The target was a bacterial large polyvalent protein-associated domain-containing protein, possibly a single domain of it.

Target sequence: MDEDIFGKKDNSFNYQMLSRLKQDCNYFLGNGNRSERSLWAGSVDGQIAEMKSLWEQFSEDEKPEWLTYEEILDYEKKMKQDELKEEDK

Starting nanobody, numbered sequentially along the chain: QVQLVESGGGLVQAGGSLRLSCAASGSTSRIRIMGWYRQAPGKERELVAAIDLRFGLTYYADSVKGRFTISRDNAKNTVYLQMNSLKPEDTAVYYCAAKKLLSRRTYWGQGTQVTVSS

The predicted pose of the binder on its target:
Amino acid sequence: MDEDIFGKKDNSFNYQMLSRLKQDCNYFLGNGNRSERSLWAGSVDGQIAEMKSLWEQFSEDEKPEWLTYEEILDYEKKMKQDELKEEDK
Amino acid sequence: QVQLVESGGGLVQAGGSLRLSCAASGSTSRIRIMGWYRQAPGKERELVAAIDLRFGLTYYADSVKGRFTISRDNAKNTVYLQMNSLKPEDTAVYYCAAKKLLSRRTYWGQGTQVTVSS
């Protein structure tokens, strides 16, 4: 039995948190102008680490359909690229 | 490191209300989630309510939805649990809990007794 607060026994809360973490990444890459202050974790590395950790806590049957691990890796790649100036319009 | 101090527990008749408080002190800057667990005699500890301190997302167990409200005072590192329409089944020790960013450890208070008599 997992007694960790906000661990895998709290799937409803964990889905909400993961969805919010994803939304923060979208804002960071879009209208947030890559500001780490808009991220729940306060940094790119922290944000990605929390997303991976929460995602991995779901059993295979409970993984959210709206976020794959591959998509988390894509967020990591885009958010760590400092030379994306061509996308700044 | 982090100390959590609960207050507000006590004896109350069914249908009554109590408000629990949990104040965090010490190394609080990385705390991101706080919440309340409860444990009745002979039962497993269960999560009752939680709040994300950055954006205020809340969670409630089905057994308390509509009766309990978790909230936060931004200035005081304090969370509250307003418990309305209390039932004898709510009788338990209520524990404040906190999670820091990037940590799987849970910090716990010592607990406060809530007793609801019929």

All structures and binding outcomes described here were computed, and none was measured.

In trial 1, following mutation of leucine 101 to proline in CDR3, the complex showed greatly improved predicted binding. Leu101 had rested against target Trp40, Ala41 and Glu50, and proline kept only the first two. The pose shifted, bringing binder Phe55 against target Met17 and Leu21 while binder Ile33 left target Phe13. Proline restricts the backbone and may have held the loop in a shape suited to this placement. The variant became the reference.

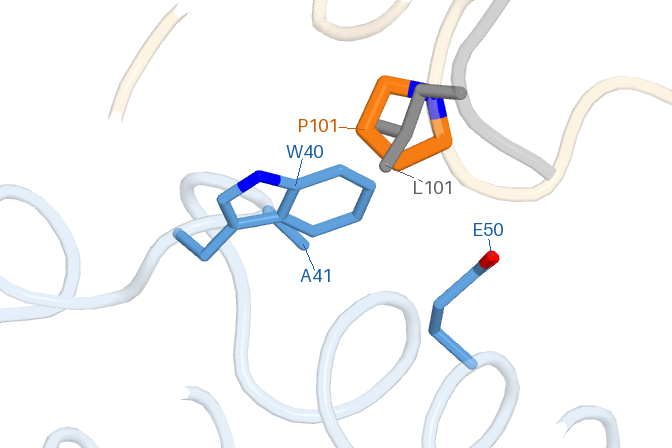
Leucine 101 to proline near target Trp40, Ala41 and Glu50, with the old side chain gray, the new one orange and target residues blue. The close-ups each come from a single predicted structure, whose polar contacts are dashed; a bond that most other predictions lack is treated as absent in the text.

Trial 2 returned proline 101 to leucine and changed leucine 102 to glycine. Predicted binding was much weaker, and no reliable pose emerged. Leu102 had lain against target Asp45, Gly46 and Ala49. Glycine removed that side chain and probably loosened CDR3, adding to the cost of giving up the proline.

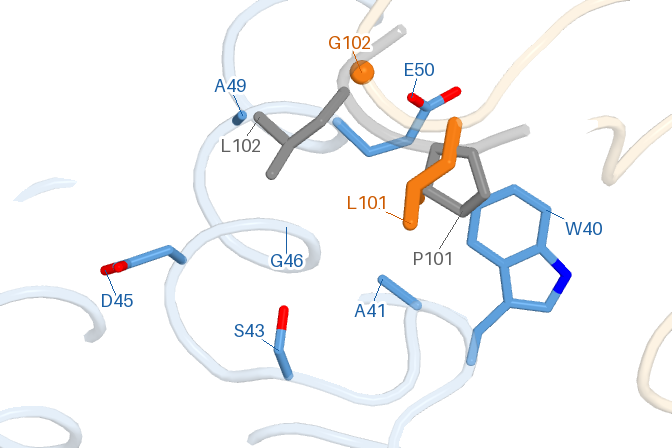
Proline 101 to leucine and leucine 102 to glycine, near target Trp40, Ala41, Gly46 and Ala49.

With phenylalanine 55 to tyrosine and threonine 58 to methionine, both in CDR2, the trial 3 binder was predicted to bind more tightly. Tyr55 kept the ring's contacts with target Met17, Arg20, Leu21, Asp24 and Trp40 and added hydrogen bonds to Asp24 and the Arg20 backbone. Residue 58 only grazed target Phe13 in either form. The new hydroxyl was a plausible explanation, although neither mutation was tested alone. Both entered the reference.

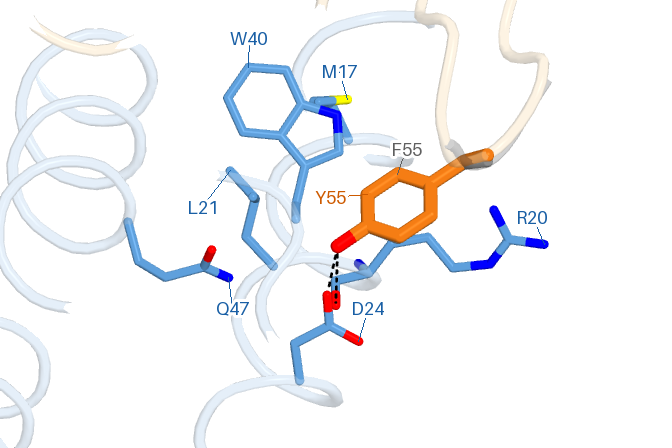
Phenylalanine 55 to tyrosine among target Met17, Arg20, Leu21, Asp24 and Trp40.

In trial 4, modelled binding under arginine 32 to isoleucine was severely impaired. This CDR1 arginine had lain along target Trp40 and hydrogen-bonded to its backbone. The shorter, nonpolar isoleucine side chain could not supply that bond, which may explain why the variant could not be placed with confidence.

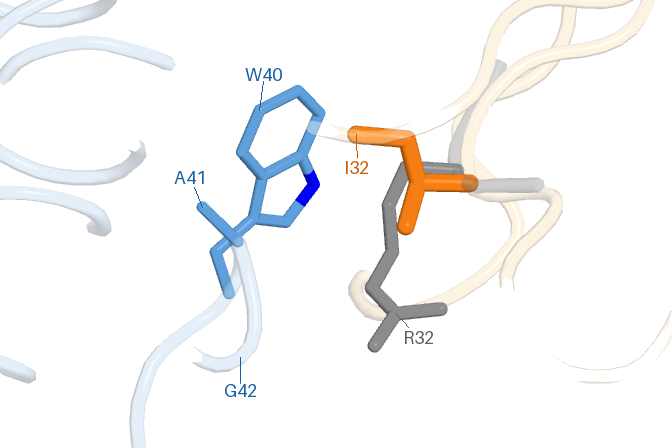
Arginine 32 to isoleucine beside target Trp40, Ala41 and Gly42.

For proline 101 to aspartate, trial 5, the predicted interface was worse than that of the reference. Pro101 had touched target Ala41, whereas aspartate only brushed target Gln57 in a shifted pose. Binder Arg32 and Ile33 both left target Trp40, and Arg32 bonded to target Asn14 instead. Losing the proline's rigidity, or bringing a charge to a largely nonpolar contact, may have displaced the binder.

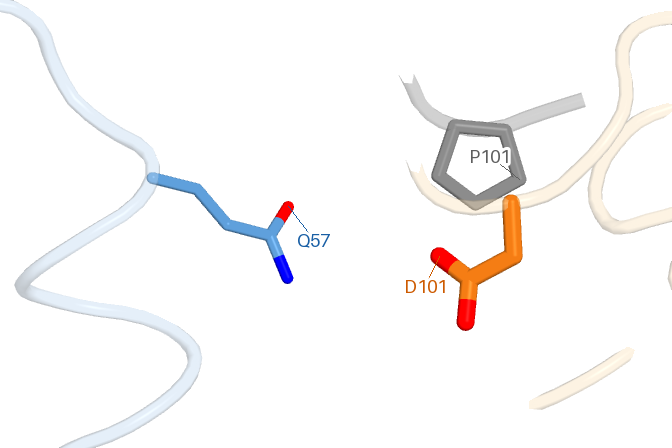
Proline 101 to aspartate near target Gln57, with the earlier binder laid onto the new pose.

Following tyrosine 55 to threonine in trial 6, the complex showed sharply impaired predicted binding and had no dependable pose. Threonine retained a hydroxyl but was probably too short to reach target Asp24 or fill the space between target Met17, Leu21 and Trp40.

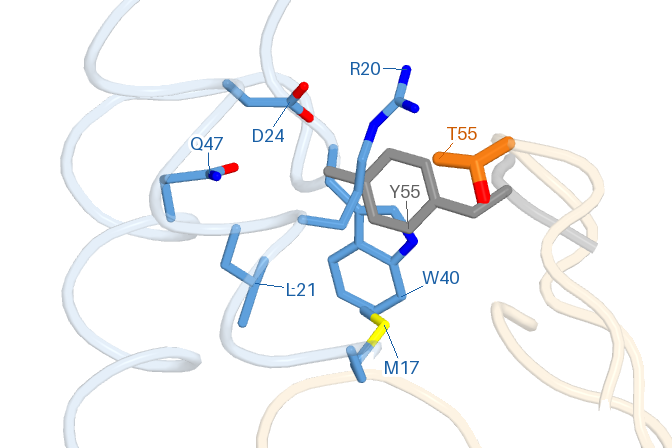
Tyrosine 55 to threonine, with target Met17, Arg20, Leu21, Asp24 and Trp40.

Predicted binding after arginine 105 to tyrosine, trial 7, was about the same. Neither side chain at this CDR3 position made lasting contact with the target. Framework Tyr37 gained a hydrogen bond to the backbone of target Ile5 without evident benefit, and the mutation was not kept.

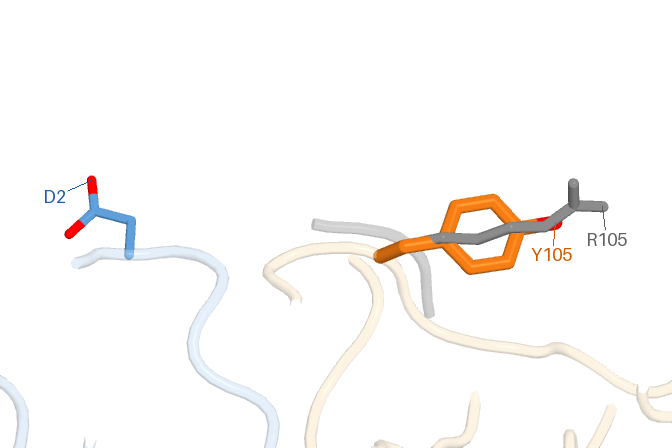
Arginine 105 to tyrosine, shown with target Asp2.

With glycine 35 to threonine in trial 8, the binder was predicted to bind far less tightly, and its placement became uncertain. Gly35, at the end of CDR1, had made only glancing contact with target Ile5. A branched side chain may have crowded that residue or disturbed the nanobody's own packing, but the contacts did not settle the cause.

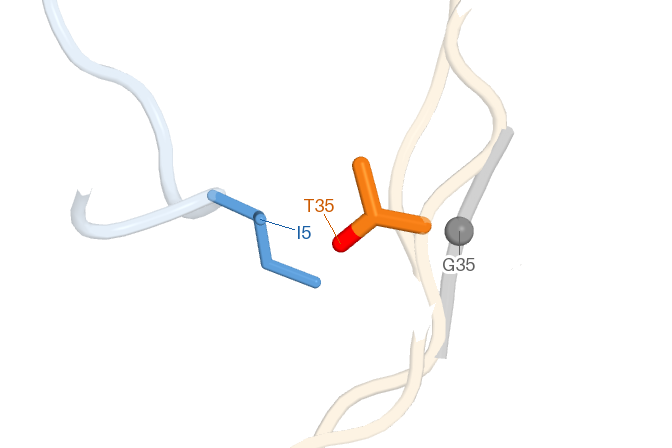
Glycine 35 to threonine near target Ile5, with the variant laid onto the reference pose.

In trial 9, computed binding under tyrosine 55 to leucine was heavily impaired, with no convincing pose. Leucine was hydrophobic but lacked both the flat ring and the bonds to target Arg20 and Asp24. Since phenylalanine had supported a complex, the site appeared to need an aromatic shape.

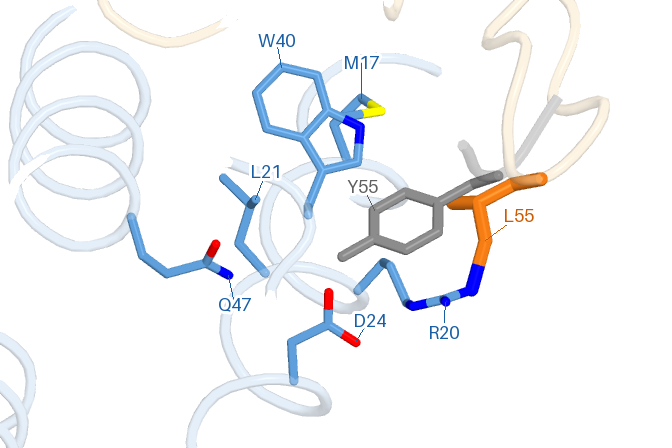
Tyrosine 55 to leucine, with target Met17, Arg20, Leu21, Asp24 and Trp40.

Trial 10 combined alanine 97 to proline with proline 101 to tyrosine, and the predicted interface was far worse than that of the reference. Ala97 had skimmed target Ile5, whereas Pro97 pressed against Ile5 and Phe6. Tyr101 reached target Trp40 and Gly46 as well as Ala41. The pose shifted, and binder Leu102 lost target Asp45. The added contacts did not explain the decline, though moving a proline to the base of CDR3 may have distorted the loop.

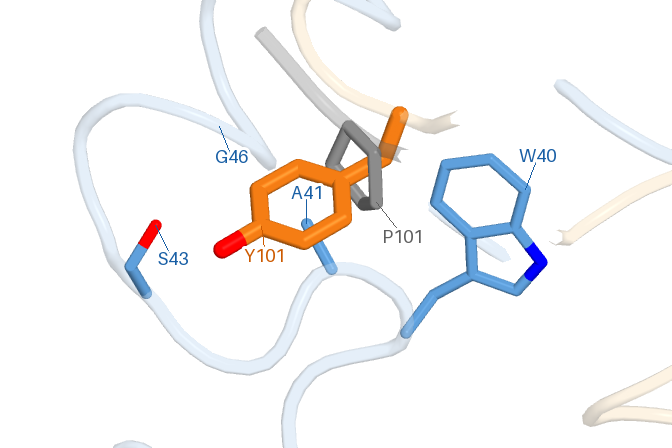
Proline 101 to tyrosine near target Trp40, Ala41, Ser43 and Gly46.

Following aspartate 52 to glutamate in CDR2, the trial 11 complex showed impaired predicted binding. Glutamate preserved the contact with target Met17 and the hydrogen bond to target Trp40, and also leaned on Trp40. Binder Arg54, however, lost its bond to the Trp40 backbone, and binder Leu102 left target Asp45. The longer side chain may have unsettled this tight arrangement, despite new links from binder Lys99 to target Asp4 and from the Leu102 backbone to target Glu50.

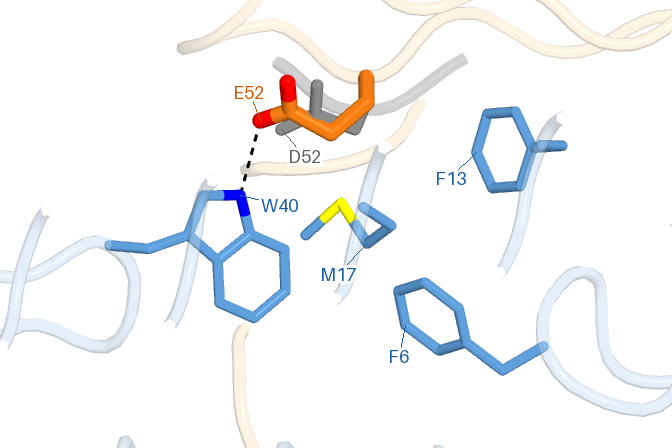
Aspartate 52 to glutamate among target Phe6, Phe13, Met17 and Trp40.

Predicted binding after leucine 57 to lysine, trial 12, was much weaker, and no pose could be trusted. This CDR2 leucine had covered Phe13, Gln16 and Met17 on a target helix. Lysine would put a positive charge on that mostly nonpolar patch, near target Arg20, which was probably unfavorable.

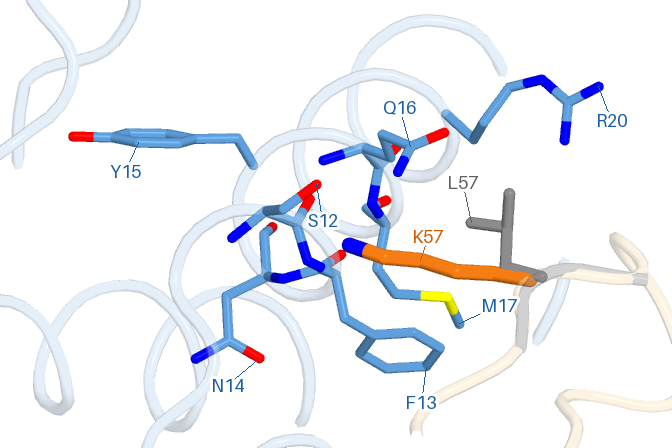
Leucine 57 to lysine near target Phe13, Gln16, Met17 and Arg20, with the variant laid onto the reference pose.

With tyrosine 59 to isoleucine in trial 13, the binder was predicted to bind about as tightly. Both side chains at this CDR2 position touched target Asp10 and Phe13, suggesting that the ring was dispensable. Binder Tyr37 again gained a bond to the target Ile5 backbone. The reference was retained.

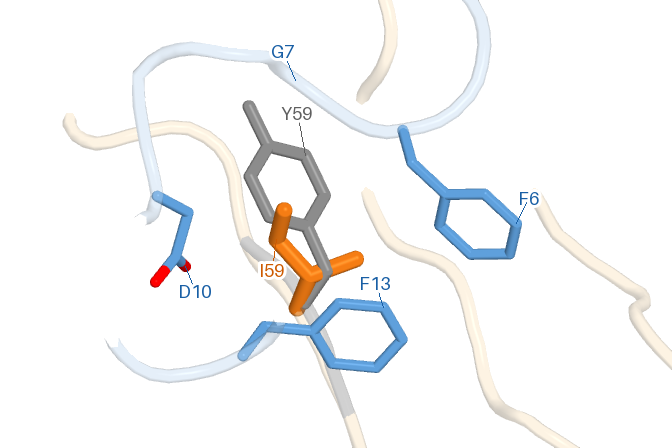
Tyrosine 59 to isoleucine near target Phe6, Asp10 and Phe13.

In trial 14, modelled binding under arginine 54 to glycine and tyrosine 55 to methionine was greatly impaired, leaving no reliable pose. Arg54 had lain against target Trp40 and hydrogen-bonded to the backbone of target Arg37, Leu39 and Trp40. Its side chain was removed together with the neighboring ring, so the two losses could not be separated.

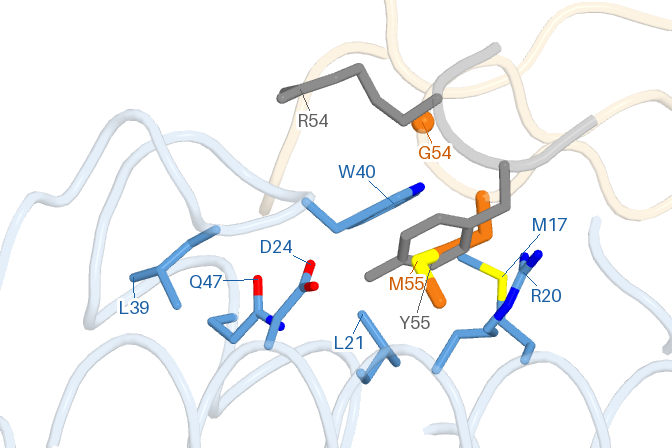
Arginine 54 to glycine and tyrosine 55 to methionine near target Asp24, Leu39 and Trp40, laid onto the reference pose.

For arginine 32 to phenylalanine, trial 15, the predicted interface was much worse than that of the reference, and the pose was unresolved. A ring could in principle stack on target Trp40 but, like isoleucine, could not bond to its backbone. Both results suggested that arginine's polar tip mattered.

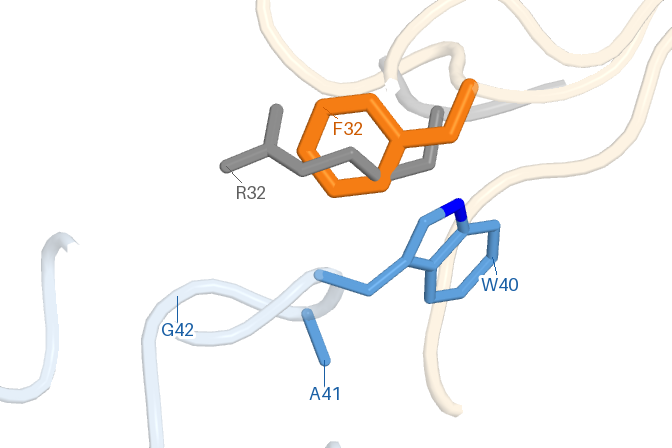
Arginine 32 to phenylalanine beside target Trp40, Ala41 and Gly42.

Following tyrosine 59 to serine and threonine 106 to isoleucine in trial 16, the complex showed improved predicted binding. Ser59 still touched target Asp10 and Phe13 and now hydrogen-bonded to Asp10. In CDR3, Thr106 had only brushed target Asp2 and Glu3, whereas Ile106 settled against target Ile5. Binder Lys99 also met Ile5, and binder Leu47 and Ala50 reached target Phe6. The target's N-terminal loop thus seemed better seated, although either mutation could have been responsible. Both were carried into the reference.

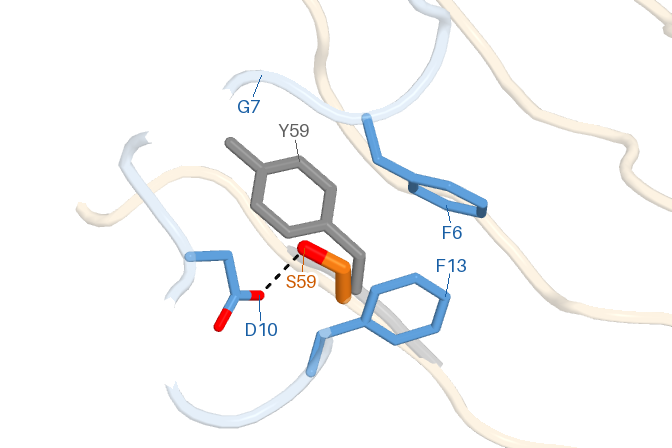
Tyrosine 59 to serine near target Phe6, Asp10 and Phe13.

Predicted binding after tyrosine 55 to isoleucine and serine 59 to leucine, trial 17, was far weaker, with no credible pose. The mutations removed the ring beside target Trp40 and the hydroxyls that bonded to target Asp24 and Asp10. Because position 59 had previously tolerated isoleucine, position 55 was the likelier cause.

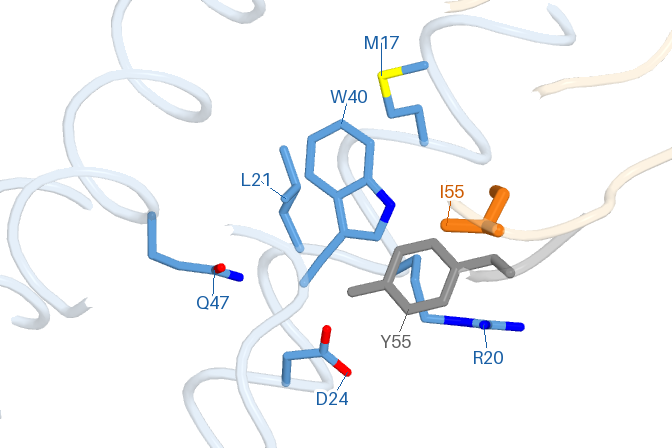
Tyrosine 55 to isoleucine, with target Met17, Arg20, Leu21, Asp24 and Trp40.

With tyrosine 55 to aspartate and leucine 57 to aspartate in trial 18, the binder was predicted to bind much less tightly and could not be reliably placed. Carboxylates replaced the side chains that had covered target Phe13, Met17 and Leu21. Burying them would probably be costly, and Asp55 might also be repelled by target Asp24.

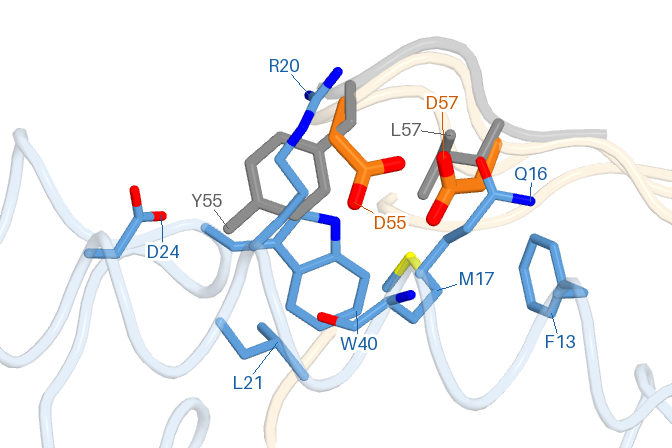
Tyrosine 55 and leucine 57 to aspartate near target Phe13, Met17, Leu21 and Asp24, laid onto the reference pose.

In trial 19, computed binding under tyrosine 55 to serine and alanine 97 to tyrosine was severely impaired, again without a dependable pose. Serine probably left the aromatic site by target Trp40 unfilled, while Tyr97 added bulk where alanine had just reached target Ile5. Their separate effects were unknown.

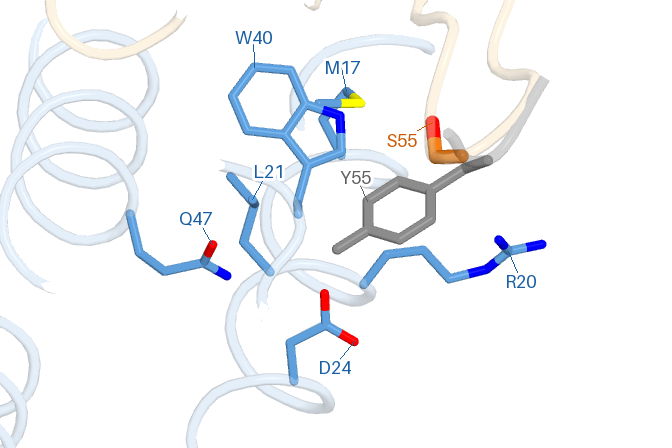
Tyrosine 55 to serine near target Met17, Asp24 and Trp40, laid onto the reference pose.

The best design overall came from trial 16. It carried leucine 101 to proline, phenylalanine 55 to tyrosine, threonine 58 to methionine, tyrosine 59 to serine and threonine 106 to isoleucine. It had a confidently modelled interface and was predicted to bind far better than the starting nanobody.

Final sequence: QVQLVESGGGLVQAGGSLRLSCAASGSTSRIRIMGWYRQAPGKERELVAAIDLRYGLMSYADSVKGRFTISRDNAKNTVYLQMNSLKPEDTAVYYCAAKKPLSRRIYWGQGTQVTVSS

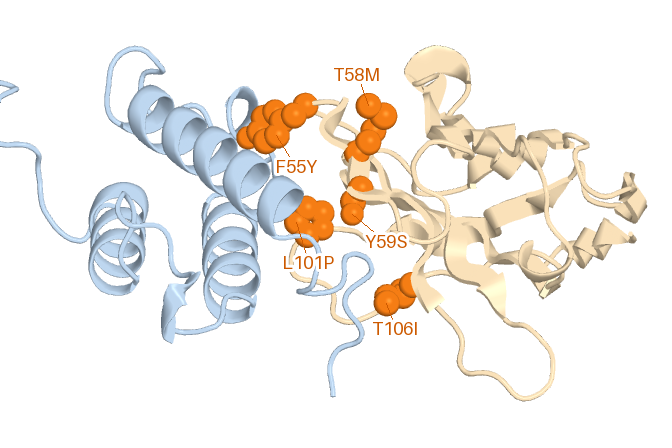
The final complex, with the target pale blue, the binder pale orange and the side chains that differ from the start as orange spheres.

The predictions favored a binder that surrounded target Trp40, with Arg32 and Arg54 bonding to the target backbone, Ile33 alongside, and aspartate in preference to glutamate at 52. Along the neighboring target helices, they favored nonpolar Leu57 over Phe13 and Met17, and an aromatic residue at 55, probably best a tyrosine able to bond to Asp24. In CDR3, they favored Pro101 against target Ala41 and Leu102 against target Asp45 and Gly46. Target Ile5 and Phe6 were met by binder Ile33, Tyr37, Leu47, Ala50, Lys99 and Ile106. Serine at 59, bonding to target Asp10, was favored in combination with Ile106, while position 105 appeared to matter little. The predictions argued against nonaromatic residues at 55, nonpolar replacements for Arg32, charge at 57, aspartate at 101 and branching at 35. Changes at 54, 97 and 102 also fared poorly, but only in paired mutations.